Substitutions in a minibinder against a K Homology domain-containing protein

The target was a K Homology domain-containing protein from Trichostrongylidae.

Target sequence: MLGIVDSYWQHRRSFTTSVKEFHRLFPYIDPEQTQFESMFHIRDEVGKVLRMLPKNRLVEADFSGIRRFQRELMEEIMIRNRLDACSLFAGVTKMSFDGCIVSCDDLESLSYCMQNLKSLTLPDRLIDHRINGEDVDAKKIQNFRTYKTNGLIGHRGRTIAHMKTLWPSLVQLTFV

Starting binder sequence: MTKEELRELIWEKLDVIYKNGKEEGMSEKEIREEFDDGLYEALSIAMRGKLDITFDEFYEISTEVLKEFMEEKKKKQ

Computed backbone of the complex, before any changes:
């Protein structure tokens, strides 16, 4: 089993957490739990997959199966498994956060390791700013403020410009 | 930040989310999903604020606080 699984992962050029593949690879995620309630399990199972990926071979990273992408969880996965994010993701040219709750801070943390990113898929709304519990309406507004309050270009122009500063090679940005 | 201060931080975040969700007519399941916003925010504060706790300690503390919070809200219903 391990030898067959190891050979399979050595040739992969994509990492995905899509719902279909995520549940097949991570069968112990309880659908009645939130992601936080399953955090140790997710940490361990994602870590197992990432350890098997060949360094500098990954071309696509799809996080769509993780409801919330959190920088601190990803950092813990890397540390616990003695992985280097820049070694894993340096070759990534296409990345998706379709259906994810993700912040600009989370995206900035990834930008250092994905200098060659050309195509990015984002959710229709980003978490632009976090205020400790005071700002439920502002979370809605701020998910769209980076995106919708651009006074010079339409609501998405400001987000596009910001992503171009993070990823200068970016040529396609899709909002879903 | 001490572990006790972290417990208080988490409780306050859960309480704000719970009260707002009840006022908006959200179901208990919907409110529980919103707790993730507060819990991940607390994680950010604990880890980026250079608090002297491990990731595992944070998760154990937050899980314990969440359980206690939900039990208290059930008793008041």

Every structure and every effect on binding described here came from a computational prediction, and none was measured.

When K13→T was applied to the starting binder, the predicted interaction with the target weakened. K13, in the binder's first helix, had no steady partner on the target, and the mutant could not be placed reliably, so the contacts did not explain the loss. The starting design remained the parent sequence, meaning the best design so far and the basis for the next mutant.

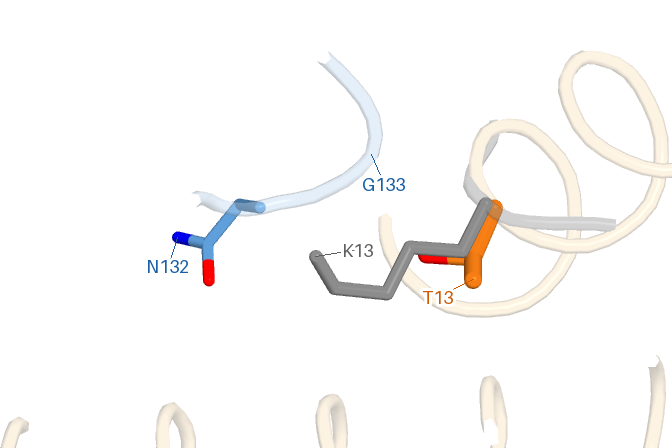
K13→T overlaid on the parent pose near target N132 and G133, with the old side chain gray, the new one orange and target residues blue. These views use one predicted model apiece and draw its polar contacts as dashes; the text counts only contacts that most of the models share.

The D36→V + Y59→L mutant, modelled with the target, seemed a much weaker binder. In the parent, D36 in helix 2 hydrogen-bonded to target T34 and the backbone of target F36. Y59 in helix 3 lay against target F36, M39 and F40 and hydrogen-bonded to the nearby backbone. Neither new side chain could make those bonds, but the mutant had no dependable pose, and either substitution could have been responsible.

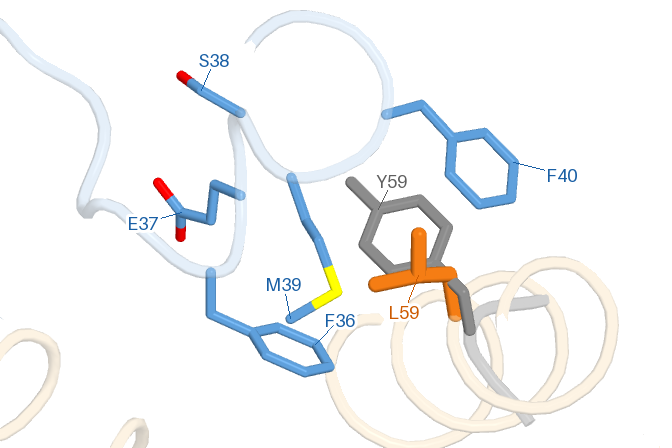
Y59→L overlaid on the parent pose, with target F36, E37, M39 and F40.

With L43→F + R48→L in place, the binder was predicted to hold the target more loosely. Both original helix 2 residues rested on target E72, and R48 formed salt bridges with target E72 and D105. Removing a positive charge from this acidic patch was a plausible cost, although the mutant's placement was uncertain and the bulkier phenylalanine may have contributed.

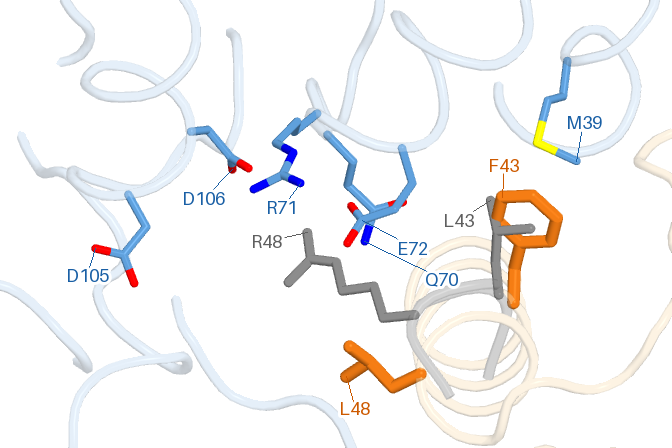
L43→F + R48→L, with target R71, E72, D105 and D106.

Here's what E41→F + S44→L did: it sharply lowered predicted affinity. In helix 2, E41 had no regular contact, while S44 hydrogen-bonded to target E72. No trustworthy pose emerged, so I could only infer that hydrophobic side chains suited this polar surface poorly.

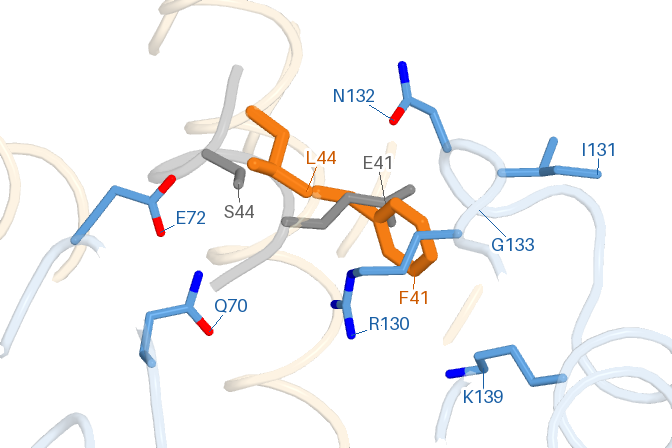
E41→F + S44→L overlaid on the parent pose, with target Q70, E72, R130 and K139.

G38→T + S62→A was a predicted improvement on the parent sequence. G38 in helix 2 had made no steady contact, whereas threonine reached target F144. In helix 3, alanine sat against target F36 as serine had. The pose shifted, bringing binder L9 to target Q142 and binder K13 to target Q142 and F144, while binder D37 lost its salt bridge to target R68. The added surface around target F144 may have helped, as may alanine's preference for helices. Both substitutions were carried forward.

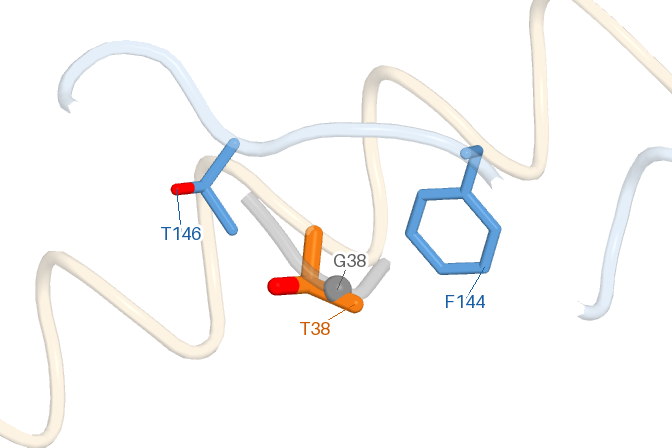
G38→T, with the old binder overlaid on the new pose beside target F144 and T146.

If I had to sum up the prediction for Y59→K, it would be much worse. The tyrosine had covered target F36, M39 and F40 and hydrogen-bonded to the backbone of target F36 and E37. The mutant found no convincing placement. A flexible, charged lysine was probably a poor replacement for a ring on that hydrophobic patch.

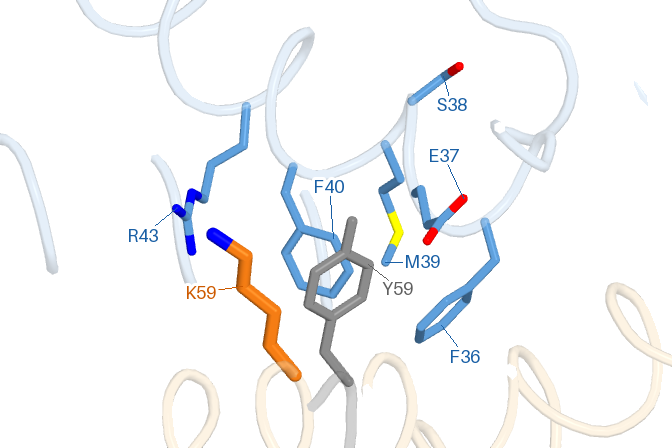
Y59→K, with target F36, M39, F40 and R43.

When R32→N + A42→F was applied to helix 2, modelled binding weakened. R32 had formed a salt bridge with target E37, but the shorter, neutral asparagine only grazed target T34. A42 had fitted against target F144, while phenylalanine found no lasting contact. The pose moved, and binder L9 and K13 lost their contacts around target Q142 and F144. Lost charge pairing, excess bulk or both could have accounted for this.

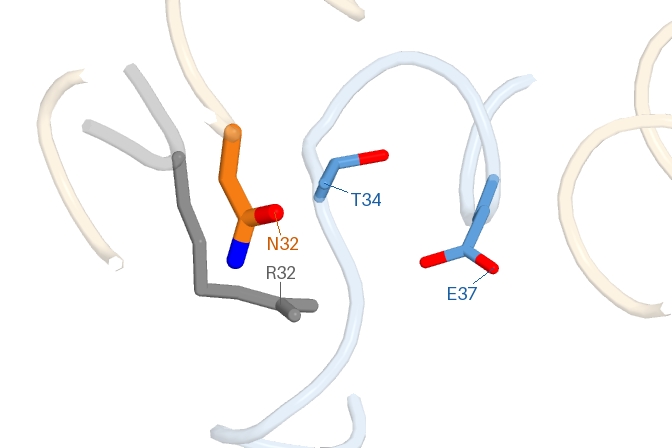
R32→N, with target T34 and E37.

The S44→E + T63→L mutant seemed a stronger binder in the modelled complex. Position 44 traded its hydrogen bond to target E72 for a salt bridge with target R68 and hydrogen bonds to target Q70 and H129, despite approaching the negative target D106. In helix 3, leucine kept threonine's contact with target F36 and also reached target E37. The pose shifted, with binder R32 and E33 gaining contacts at target E32 and T34, respectively, and binder Y40 leaving target Q35. Glutamate's reach and leucine's larger nonpolar surface were both plausible contributors, and both joined the parent sequence.

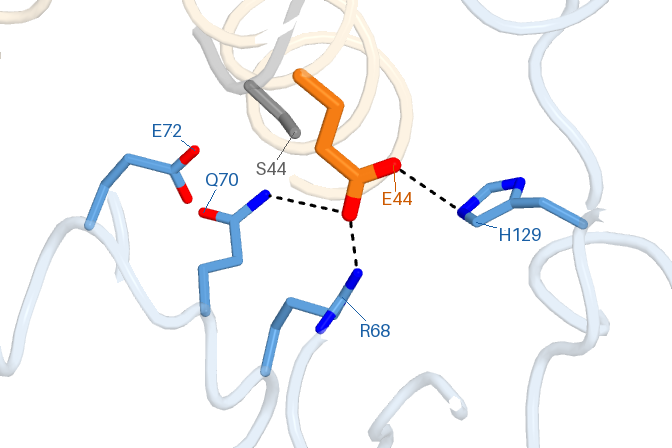
S44→E, with target R68, Q70, E72 and H129.

Once M47→Y was introduced, the binder was expected to bind far more loosely. Both side chains touched target E72 from helix 2, but the neighbours changed: binder L43 came off target E72, and binder E44 lost its hydrogen bond to target Q70. A new salt bridge from binder E12 to target R145 did not compensate. The rigid ring may have disturbed a fit that flexible methionine allowed.

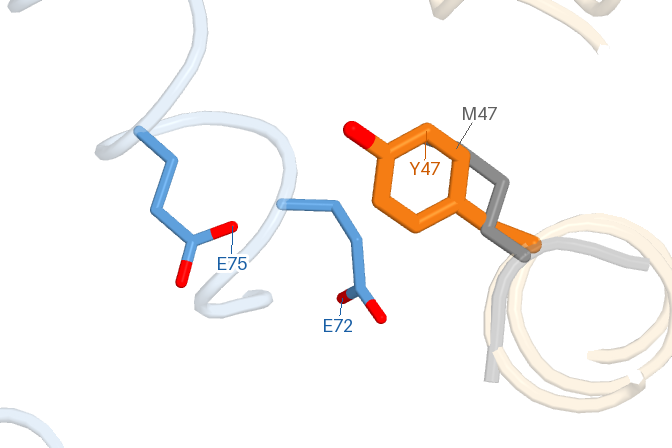
M47→Y, with target E72 and E75.

Here's what E41→D did: it raised predicted affinity. Glutamate had simply leaned on target F144. Aspartate formed a salt bridge with target R68, nestled against target Y147 and T149, and hydrogen-bonded to both the side chain and backbone of that threonine. Binder E12 also gained a salt bridge to target R145. Since the charge was unchanged, the benefit probably came from geometry, with one less methylene placing the carboxylate among suitable partners. D41 was carried forward.

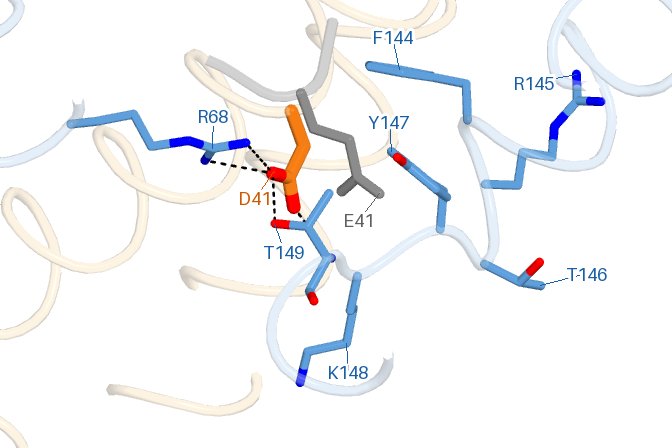
E41→D, with target R68, F144, Y147 and T149.

L9→F + Y40→F was a large predicted regression from the parent sequence. L9 in helix 1 had fitted against target I141, F144 and R145, whereas phenylalanine only brushed I141. In helix 2, binder F40 retained the tyrosine's contacts and added target Q35 and M39. The pose shifted, breaking the links from binder E12 to target R145 and the hydrogen bond from binder D41 to the side chain of target T149. The lost packing suggested a poor fit at position 9, though this pair alone could not establish that.

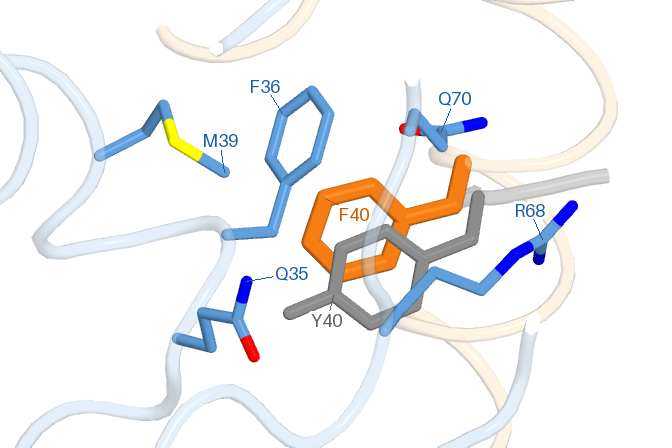
Y40→F, with target Q35, F36, M39, R68 and Q70.

My short verdict on R48→K + G49→N, as computed, was far worse. Arginine had lain along target R71 and E72 and formed salt bridges with target E72 and D106. Lysine paired only with target D105. Asparagine, in the loop after helix 2, added a hydrogen bond to the backbone of target V136, while binder L43 and F58 lost packing. Positive charge alone may have been insufficient at position 48, or the loop may have needed glycine's flexibility.

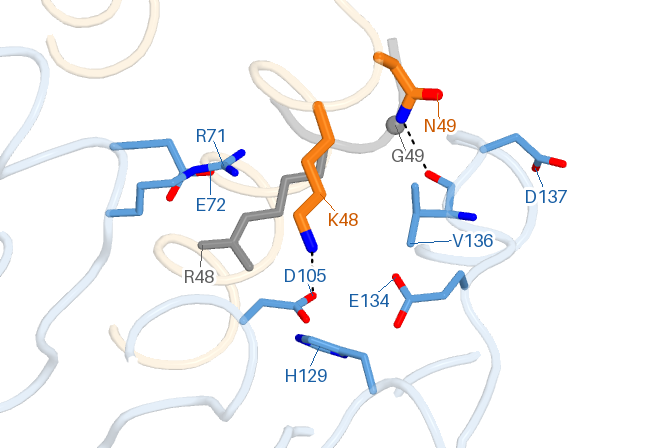
R48→K + G49→N, with target R71, E72, D105 and V136.

When Y59→K was applied to this later parent sequence, predicted binding again weakened greatly. This time the model showed lysine touching only target F40, where tyrosine had spanned target F36, M39 and F40. The parent's tyrosine no longer showed its earlier backbone hydrogen bonds, which suggested that its broad aromatic packing mattered in itself.

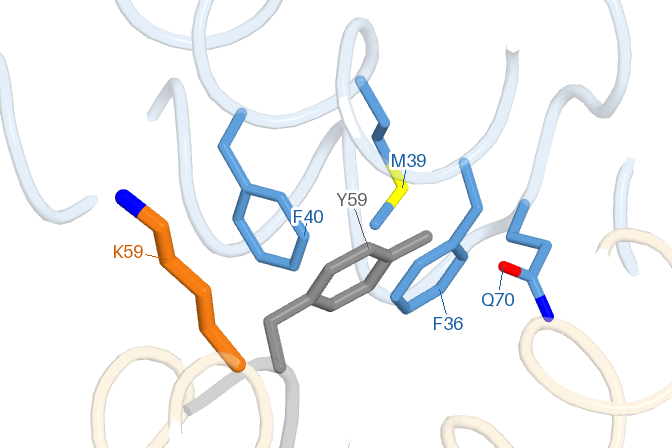
Y59→K, with target F36, M39, F40 and Q70.

The Y40→G + E44→M mutant, modelled in the complex, seemed a weaker binder. Glycine preserved the backbone hydrogen bond to target Q70 but lost the ring's packing against target F36, R68 and Q70. Methionine rested on target H129, giving up glutamate's salt bridge to target R68 and hydrogen bonds to target H129 and Y147. Either loss could have outweighed the contacts gained by binder R32, D36 and D37.

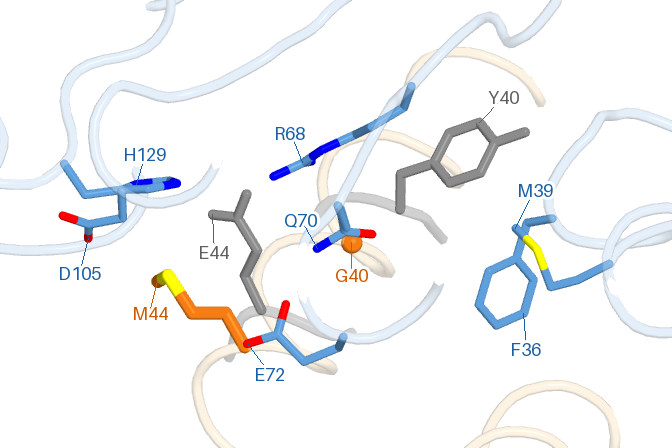
Y40→G + E44→M, with target F36, R68, Q70 and H129.

With Y40→F alone, the binder was predicted to bind more loosely. The ring kept its partners and added target Q35 and M39, while binder L43 lost touch with target E72. The contacts did not clearly explain why removing the hydroxyl hurt. The loss was smaller than with L9→F + Y40→F on the same parent, implying that L9→F had added a cost of its own.

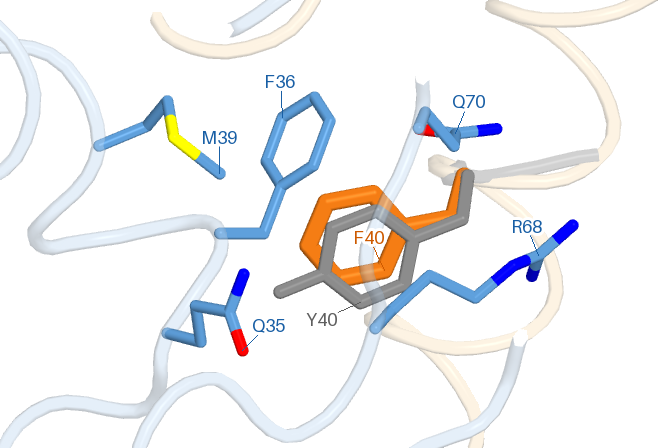
Y40→F, with target Q35, F36, M39, R68 and Q70.

Here's what D37→L did: it greatly lowered computed affinity. This helix 2 aspartate had formed a salt bridge with target R67, and leucine settled against target Y147 instead. Binder D41 also lost its salt bridge to target R68 and a hydrogen bond to target T149, and binder E12 parted from target R145. The aspartate probably helped hold that wider polar network in place.

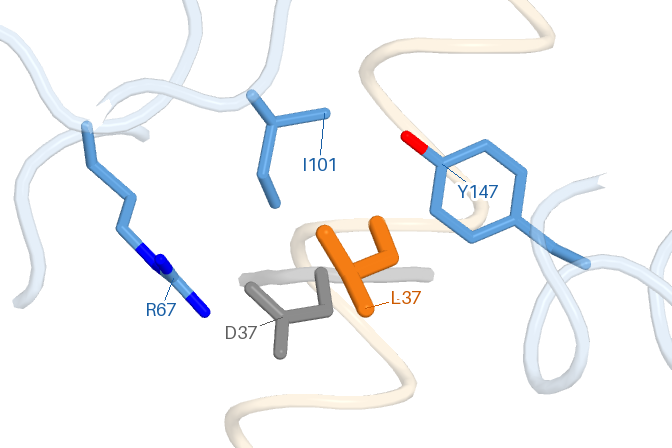
D37→L, with target R67, I101 and Y147.

D41→E + R48→L was a steep predicted step down from the parent sequence. Glutamate exchanged aspartate's contacts with target R68, Y147 and T149 for a hydrogen bond to target N150. Leucine lost arginine's salt bridges and scarcely reached target D137. The first substitution reversed an earlier gain and the second removed a charge from the acidic patch, so both probably contributed.

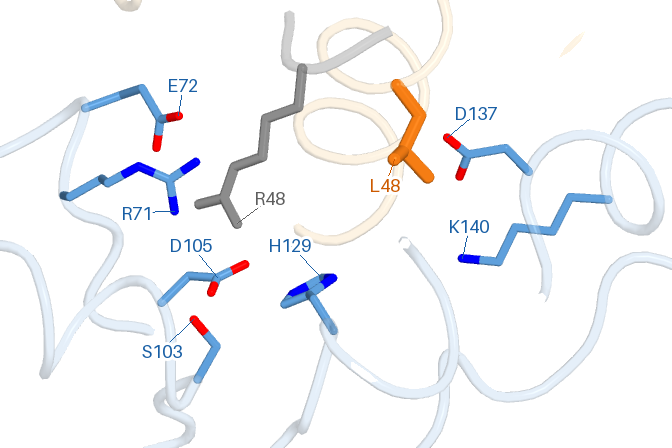
R48→L, with target R71, E72, D105 and D137.

Summed up briefly, the prediction for R32→L + L39→M was much worse. Leucine at position 32 only skimmed target T34, losing arginine's salt bridge to target E37 and hydrogen bond to the backbone of target E32. Further along helix 2, methionine stayed against target F36 as leucine had. The pose shifted, and binder E12 and D41 lost polar contacts. The missing arginine was the more visible explanation, but its effect was not isolated.

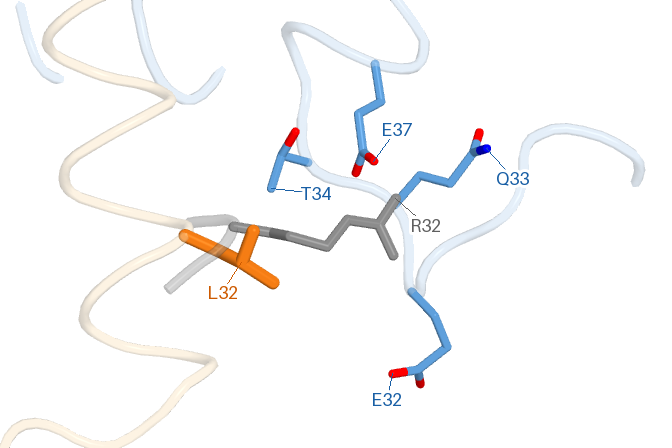
R32→L, with target E32, Q33, T34 and E37.

The best design overall carried G38→T + E41→D + S44→E + S62→A + T63→L. It was predicted to bind far better than the start, and its interface was modelled with confidence.

Final binder sequence: MTKEELRELIWEKLDVIYKNGKEEGMSEKEIREEFDDTLYDALEIAMRGKLDITFDEFYEIALEVLKEFMEEKKKKQ

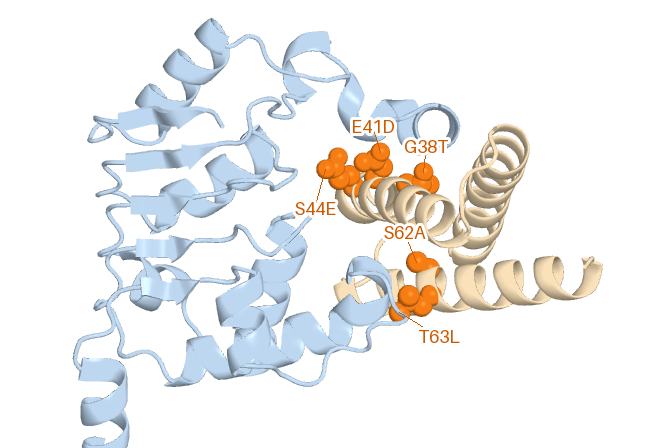
The whole final complex, with the target pale blue, the binder pale orange and side chains that differ from the start as orange spheres.

The predictions favored a binder that covered the target's hydrophobic F36, M39 and F40 patch with aromatic and aliphatic side chains. Single substitutions supported tyrosine at binder positions 40 and 59, with binder L39, F55, F58, A62 and L63 completing that surface. Near target F144, the preferred design kept binder L9, K13 and a small A42, and beside target E72 it kept a flexible M47.

Along helix 2, the predictions favored well-placed charges: binder D37 facing target R67, binder D41 and E44 facing target R68, binder R32 facing target E37, and binder R48 facing target E72 and D106. The evidence was most direct for the aspartates at 37 and 41, since the others changed only in pairs. The things to avoid, by these predictions, were hydrophobic replacements for those charges, lysine at 59, and aromatic bulk at 47 and probably at 9. Even conservative changes needed care, as one methylene at position 41 or one hydroxyl at position 40 altered the expected binding.